The binder covers a patch of strands and adjoining loops on a cyclophilin-like protein from Cohaesibacter, where aromatic and aliphatic side chains lie among polar groups. All structures and outcomes here are computed, and none has been checked by experiment.

Target sequence, possibly one domain of the protein: MLVIASVGTSGAKAEEGKTKAMATETRITLTIKGTVINAVLNDSKTAKDLLDRLPLTLQLQGYEFDFCGVMPEGLAYKESDATTGWKNGDIAFGPGANWFTILYGGEEQSGDSGPLVKFGRISDPLSRLDALPRSISVTLAKAD

Starting binder, a 112-residue nanobody: EVQLVESGGGLVQAGGSLRLSCVASGIDFLSNMMAWYRQPPGNERDWVATIQNDITGYADSVKGRFTVSRDNAKNTLYLQMNSLEPEDTATYYCWDKFNNIWGQGTLVTVSS

Computed backbone of the complex, before any changes:
Amino acid sequence: MLVIASVGTSGAKAEEGKTKAMATETRITLTIKGTVINAVLNDSKTAKDLLDRLPLTLQLQGYEFDFCGVMPEGLAYKESDATTGWKNGDIAFGPGANWFTILYGGEEQSGDSGPLVKFGRISDPLSRLDALPRSISVTLAKAD
Amino acid sequence: EVQLVESGGGLVQAGGSLRLSCVASGIDFLSNMMAWYRQPPGNERDWVATIQNDITGYADSVKGRFTVSRDNAKNTLYLQMNSLEPEDTATYYCWDKFNNIWGQGTLVTVSS
């Protein structure tokens, strides 16, 4: 029985599985004093580590390009996932200062910045961040 | 103008202790996030410790031995270093995220 099942079926399932894996990004919410902002995490080692800790409350301070706060216990990451640059909307971990960051500006100037592990992104319009105060307490939770 | 000046470095025997200071001048609203970094001879600058308000974070290599703190009345950031090892030999820098400024560094040498 020659393998016909292994050729067509395997290839199609693998590509379909990878496509569905990308579509199955994990949804989370960020809640600040009743404001709920939607985000998604990818399937990285870092994203999985954060998910295992949810619900989690972080204290973040607003800066020129990000809301950023120190994590007492850093997130796990693969060294190859720590890269320079970002896109506005990225949620990232900074191993170089053990921080959690939500990046909302400066992507065109970011090319040499980092390294950061980008493991998620804000899925709402970033303008929703404009109304937040400079100092925020953010509760991260899995979305249903 | 904001300036950061480190002091307290020097030569110390392995197992010893040292306290570094970083004095901020030119501001009374120093950033809520400050950090210590170190650069071992011939190597890249490595993160050591961060403080944000009352929240601290440490590199694995220094947890339990180093303590970051600050005295807002003196505009001074501290790094208490205990149980020093030869691998702790480096130039130590303080950093202020809000102003994105670095001090000039203070050398720590730990002899075996």

Numbering is sequential along each chain, not by an antibody scheme. At the start, the binder's CDR1 and CDR2 loops meet the target around Gln61 and Cys68 to Pro72. CDR3 reaches target Tyr63, Asp66 and Trp99, while framework residues Tyr37 and Trp47 lie against the stretch from target Gly96 to Asn98. Each variant carries substitutions in the binder and is compared with the baseline, the best design up to that point.

## Phenylalanine at 52

What does p.Gln52Phe do in CDR2? It is predicted to weaken binding sharply and is dropped. Gln52 hydrogen-bonds to the backbone of target Cys68 and Val70 and rests against Val70. With phenylalanine, no reliable binding arrangement emerges, perhaps because a bulky ring cannot satisfy those backbone groups.

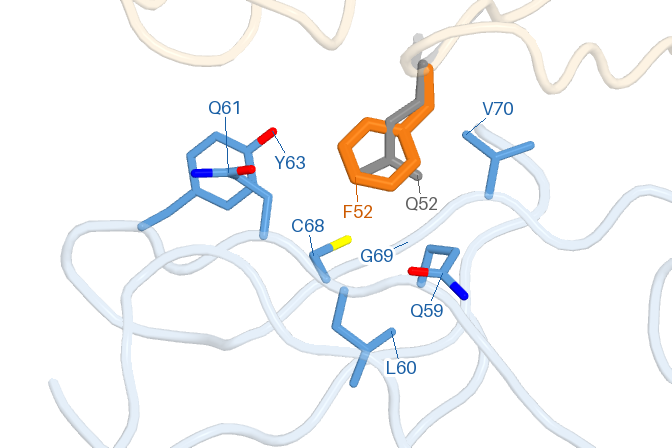
p.Gln52Phe is overlaid on the earlier pose near target Cys68 and Val70, with the old side chain gray, the new one orange and target residues blue. The close-ups each come from a single predicted structure, whose polar contacts are dashed; the description keeps to bonds found in a majority of the models.

## Positions 33 and 98

How do p.Met33Leu in CDR1 and p.Phe98Pro in CDR3 fare together? The pair is predicted to strengthen binding and becomes the baseline. Leu33 keeps methionine's packing on target Val70 and Trp99, gives up Cys68 and Gly69, and hydrogen-bonds through its backbone to target Tyr63. Pro98 lies against Tyr63, as phenylalanine did.

Binder Gln52 and the backbone of Ser31 also gain hydrogen bonds to Tyr63, and Ser31 meets target Gln61. Meanwhile, Gln52 loses its bond to target Val70, binder Trp95 leaves Trp99, and binder Lys97 leaves Tyr63. The new bonds around Tyr63 may outweigh these losses, but this variant cannot credit either substitution alone.

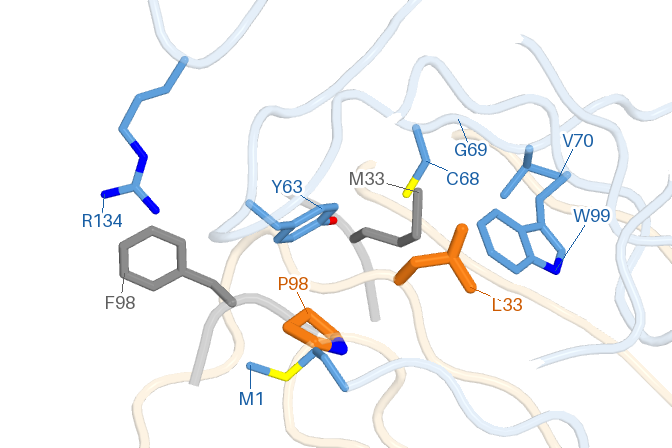
p.Met33Leu and p.Phe98Pro are shown with target Tyr63, Cys68, Val70 and Trp99.

## Asparagine at 31

What follows from p.Ser31Asn in CDR1? Predicted binding is about the same, so serine stays. Either residue touches target Gln61 and bonds to target Tyr63 through its backbone, and the amide finds no new partner.

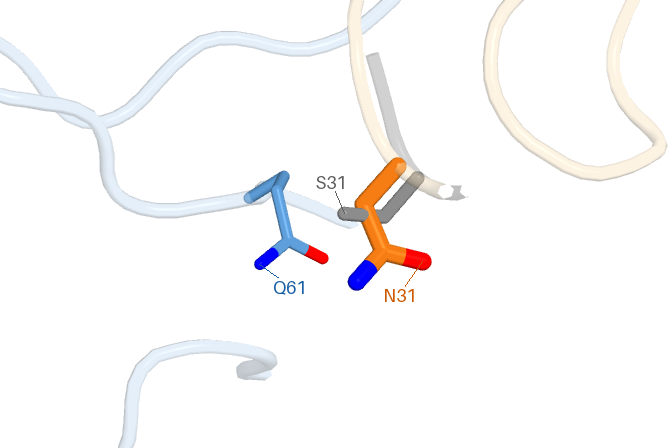
p.Ser31Asn is shown beside target Gln61.

## Asparagine at 52

How does the binder respond to p.Gln52Asn? A large weakening of binding is predicted, and glutamine stays. Gln52 now bridges target Tyr63 and the Cys68 backbone, whereas the variant cannot be placed with confidence. Asparagine offers the same amide on a chain one carbon shorter, so reach probably matters alongside polarity.

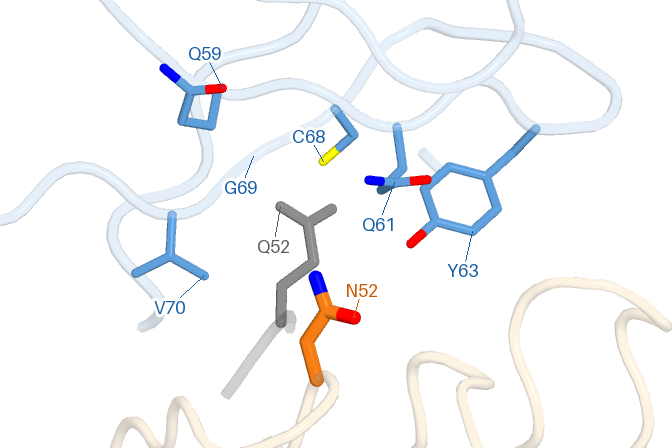
p.Gln52Asn is shown with target Tyr63, Cys68 and Val70.

## Proline at 55

What happens with p.Ile55Pro in CDR2? The substitution is predicted to weaken binding greatly and is discarded. Ile55 nestles against target Gln59, Val70 and Pro72, but the proline variant has no dependable pose. Its ring may cover too little of this surface or bend the loop.

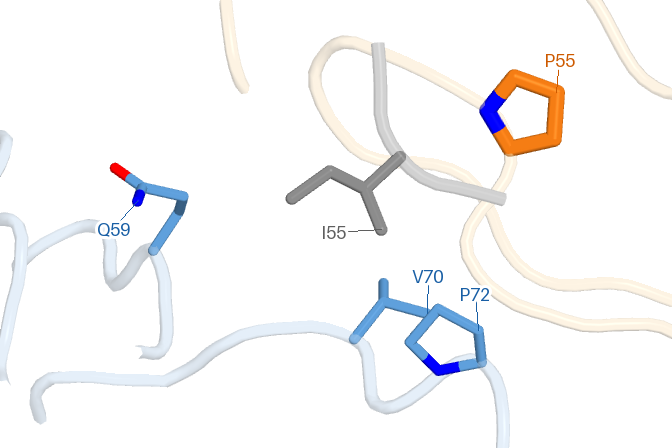
p.Ile55Pro is overlaid on the earlier pose beside target Gln59, Val70 and Pro72.

## Isoleucine at 95

What is the effect of p.Trp95Ile in CDR3? Binding is predicted to weaken severely, so tryptophan remains. In the baseline, Trp95 touches target Ile4, and without it no convincing complex forms in the model. That contact hardly explains so large a loss; the broad ring may also support the binder's own structure.

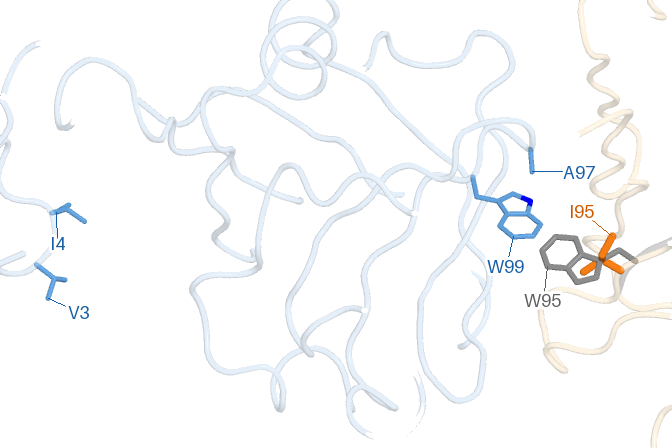
p.Trp95Ile is shown with target Ile4, Ala97 and Trp99.

## Isoleucine at 97

Where does p.Lys97Ile in CDR3 lead? It is predicted to weaken binding markedly and is set aside. Lys97 forms a salt bridge with target Asp66 while lying along Cys68 and Trp99. The variant's placement is uncertain, plausibly because isoleucine supplies neither the charge nor the reach.

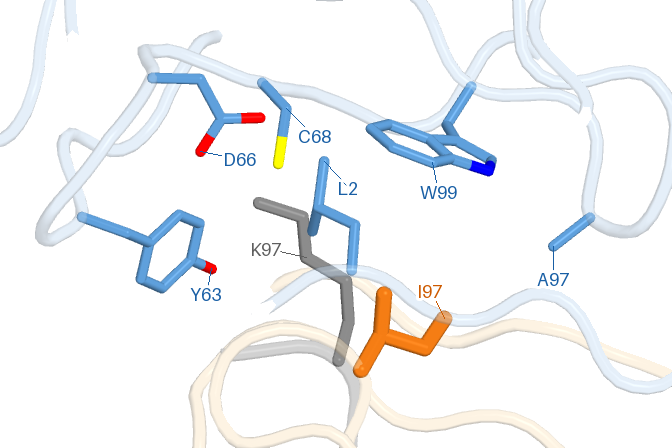
p.Lys97Ile is overlaid on the earlier pose near target Asp66, Cys68 and Trp99.

## Leucine at 31

What does p.Ser31Leu bring? It is predicted to strengthen binding and joins the baseline. The partners are unchanged: packing on target Gln61 and a backbone hydrogen bond to target Tyr63. Since similarly sized asparagine makes no difference, leucine's nonpolar surface may fit better against Gln61, though the contacts alone do not show why.

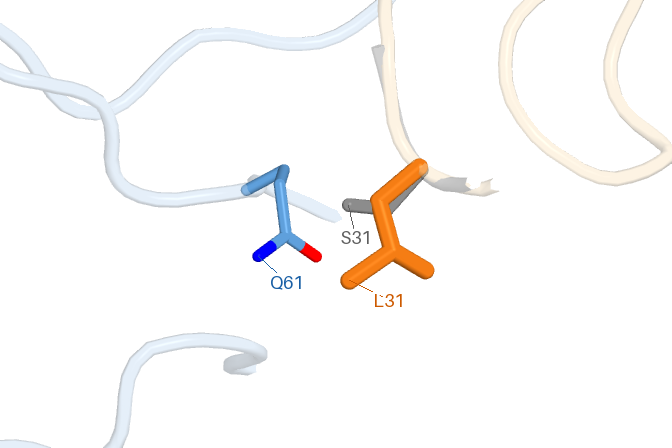
p.Ser31Leu is shown beside target Gln61.

## Valine at 55

How does p.Ile55Val compare with the baseline? Weaker binding is predicted, and isoleucine is kept. Valine still covers target Val70 and Pro72 but no longer meets Gln59. Isoleucine's extra carbon appears to help span the patch.

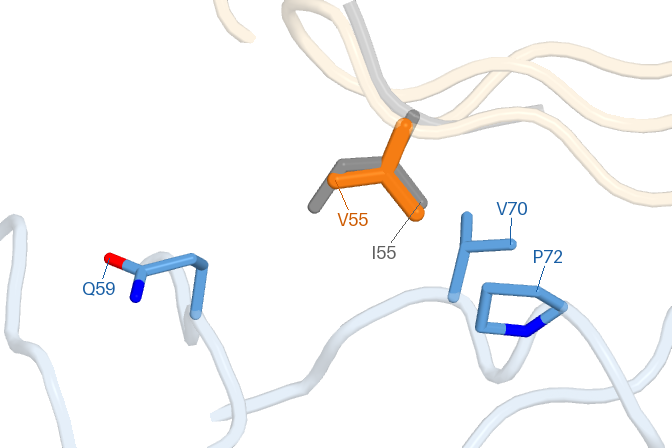
p.Ile55Val is shown with target Gln59, Val70 and Pro72.

## Tyrosine at 98

What comes of p.Pro98Tyr? It is predicted to weaken binding substantially, so proline stays. Tyrosine also leans on target Tyr63, but the binder shifts. Its Leu31 leaves target Gln61, and its Lys97 trades packing on target Trp99 for Tyr63. The large ring may be accommodated only at the expense of other contacts.

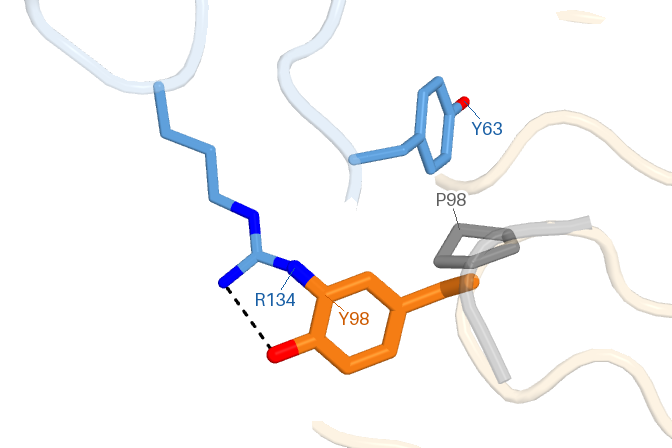
p.Pro98Tyr is shown near target Tyr63 and Arg134, with the old binder overlaid on the new pose.

## Valine at 32

What does p.Asn32Val do in CDR1? Predicted binding weakens steeply, and the variant is dropped. Both residues only graze target Tyr63, yet binder Leu33 loses its packing on target Trp99, and binder Ile55 loses target Pro72. The effect seems indirect, perhaps because branched, nonpolar valine reshapes the loop.

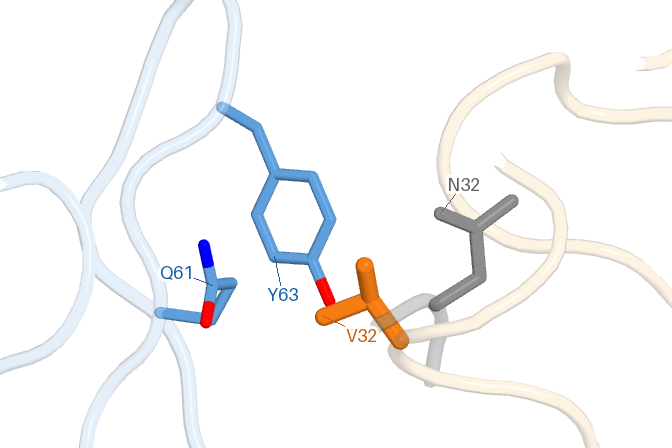
p.Asn32Val is shown with target Gln61 and Tyr63.

## Glutamine at 55

How does p.Ile55Gln fare? The change is predicted to weaken binding and is not kept. Glutamine hydrogen-bonds to the backbone of target Val70 but gives up the packing on Gln59, Val70 and Pro72. On this largely nonpolar patch, the bond apparently does not repay the lost cover.

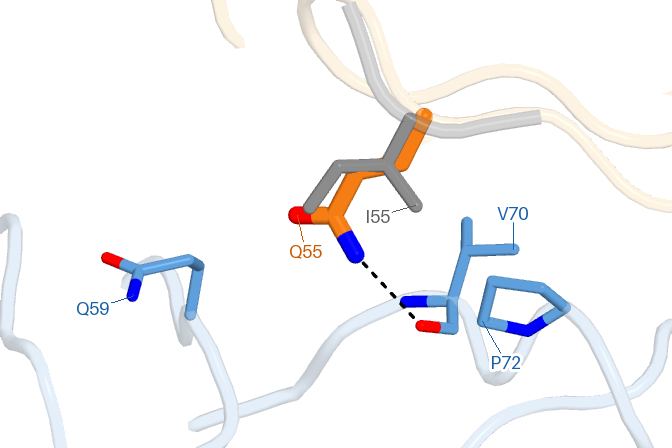
p.Ile55Gln is shown with target Gln59, Val70 and Pro72.

## Leucine at 51

What results from p.Ile51Leu in CDR2? Binding is predicted to weaken considerably, so isoleucine remains. Ile51 just brushes target Val70, and leucine makes no consistent contact. That difference explains little, though the altered branching might disturb the neighboring binder residues Thr50 and Gln52.

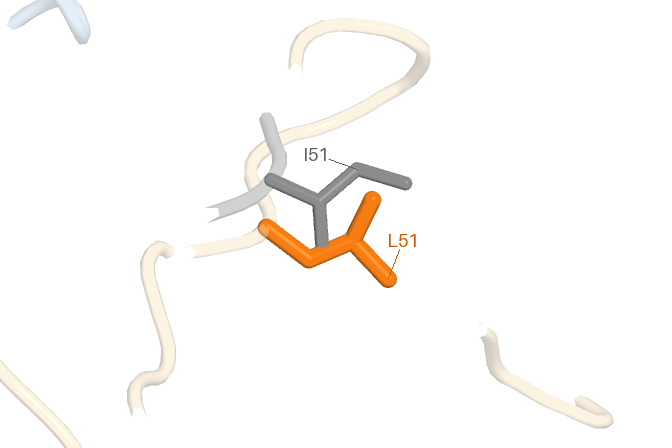
p.Ile51Leu is shown with no target residue close enough to draw.

## Methionine at 33

What happens when p.Leu33Met restores the starting residue? The reversal is predicted to weaken binding greatly and is discarded. Methionine keeps target Val70 and Trp99 and regains Cys68 and Gly69, while binder Lys97 returns to target Tyr63. However, the backbones of binder residues 31 and 33 lose their hydrogen bonds to Tyr63. This variant isolates leucine's value in the current baseline, which probably lies in letting CDR1 sit where those bonds can form.

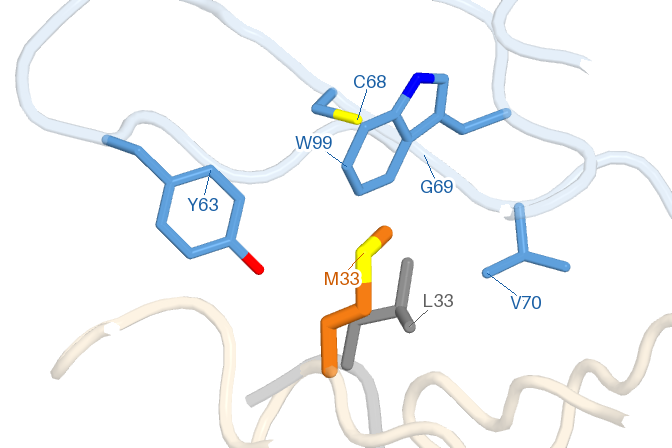
p.Leu33Met is shown with target Tyr63, Cys68, Gly69, Val70 and Trp99.

## Isoleucine at 29

What follows from p.Phe29Ile in CDR1? It is predicted to strengthen binding and is carried forward. Neither residue touches the target consistently, so contacts do not explain the gain. A change in how the loop packs internally is one possibility.

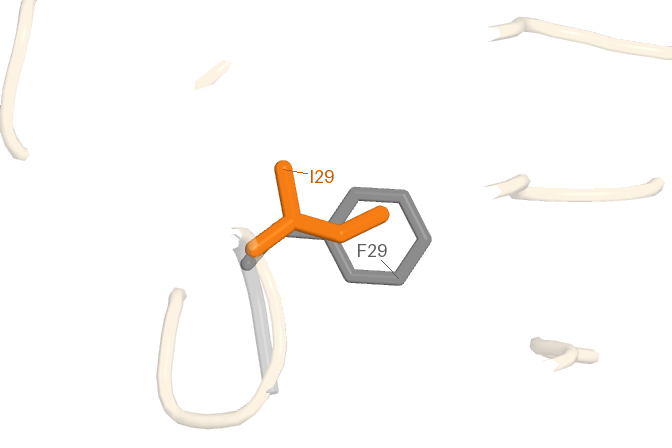
p.Phe29Ile is shown with no target residue close enough to draw.

## Alanine at 57

What does p.Gly57Ala do in CDR2? Stronger binding is predicted, and alanine enters the baseline. Glycine only skims target Val70 and Pro72, whereas alanine settles against Pro72 and Asn98. Its methyl group likely fills a small gap and may also steady the backbone.

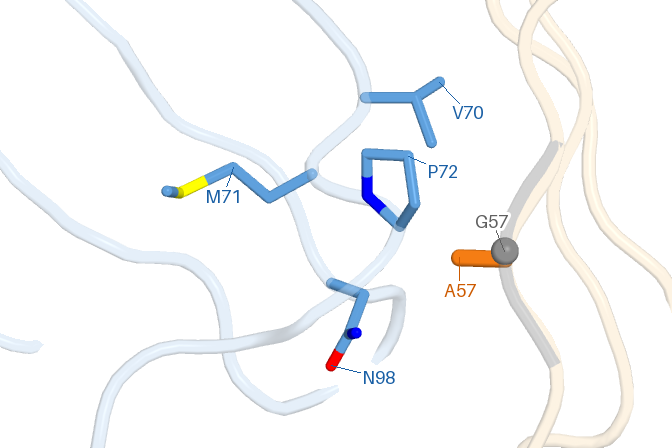
p.Gly57Ala is shown with target Val70, Met71, Pro72 and Asn98.

## Aspartate at 32

How does the binder take p.Asn32Asp? Binding is predicted to stay much the same, and asparagine is retained. Aspartate has the same faint contact with target Tyr63. Set beside the valine result, this suggests that a compact polar shape matters more here than charge.

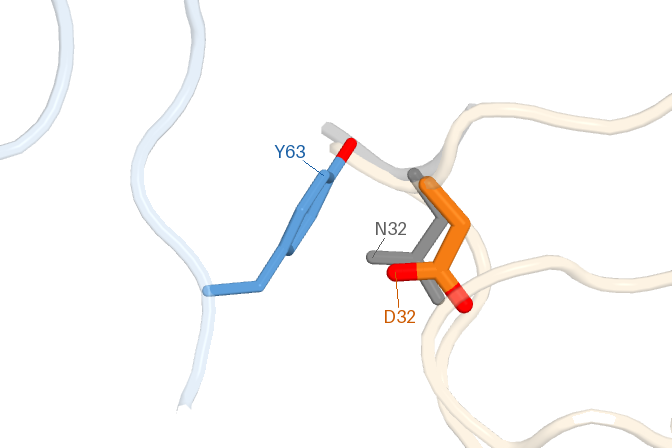
p.Asn32Asp is shown beside target Tyr63.

## Alanine at 98

What is the effect of p.Pro98Ala? It is predicted to weaken binding, so proline stays. Alanine still touches target Tyr63, binder Asn32 gains a hydrogen bond to it, and binder Gln52 regains its bond and packing with target Val70. Yet the Leu31 backbone loses its bond to Tyr63. With both alanine and tyrosine faring worse, proline's compact, rigid ring may be what preserves the arrangement.

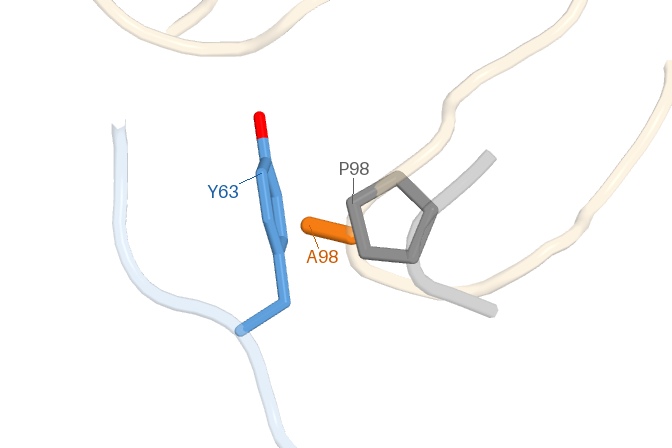
p.Pro98Ala is shown beside target Tyr63.

## The resulting design

The best design overall carries p.Phe29Ile, p.Ser31Leu, p.Met33Leu, p.Gly57Ala and p.Phe98Pro. It is predicted to bind far more strongly than the starting nanobody, and its interface is modelled with confidence.

Final sequence: EVQLVESGGGLVQAGGSLRLSCVASGIDILLNLMAWYRQPPGNERDWVATIQNDITAYADSVKGRFTVSRDNAKNTLYLQMNSLEPEDTATYYCWDKPNNIWGQGTLVTVSS

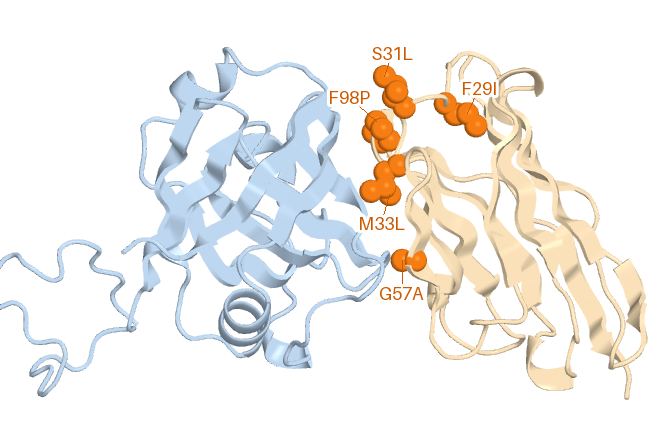
The final complex has the target in pale blue and the binder in pale orange, with side chains that differ from the start as orange spheres.

## What this target wants

The predictions favor a binder that surrounds target Tyr63 with hydrogen bonds from Gln52 and the backbones of Leu31 and Leu33, with Pro98 packed alongside. Position 52 calls for an amide long enough to reach the target's Cys68 backbone too. Position 97 suits a long, positive side chain that pairs with target Asp66 and lies along Cys68 and Trp99.

Well-fitted aliphatic side chains are favored around these polar contacts: Leu31 on target Gln61, Leu33 on Val70 and Trp99, Ile55 across Gln59, Val70 and Pro72, and Ala57 against Pro72 and Asn98. Binder Tyr37, Trp47 and Thr50 hold the stretch from target Gly96 to Asn98, although no variant tests them.

Positions with little direct contact also count, and the predictions prefer Ile29, asparagine or aspartate at 32, Ile51 and Trp95. They argue against valine at 32, methionine at 33, a ring or shorter amide at 52, a smaller or polar residue at 55, loss of the lysine at 97, and tyrosine or alanine at 98.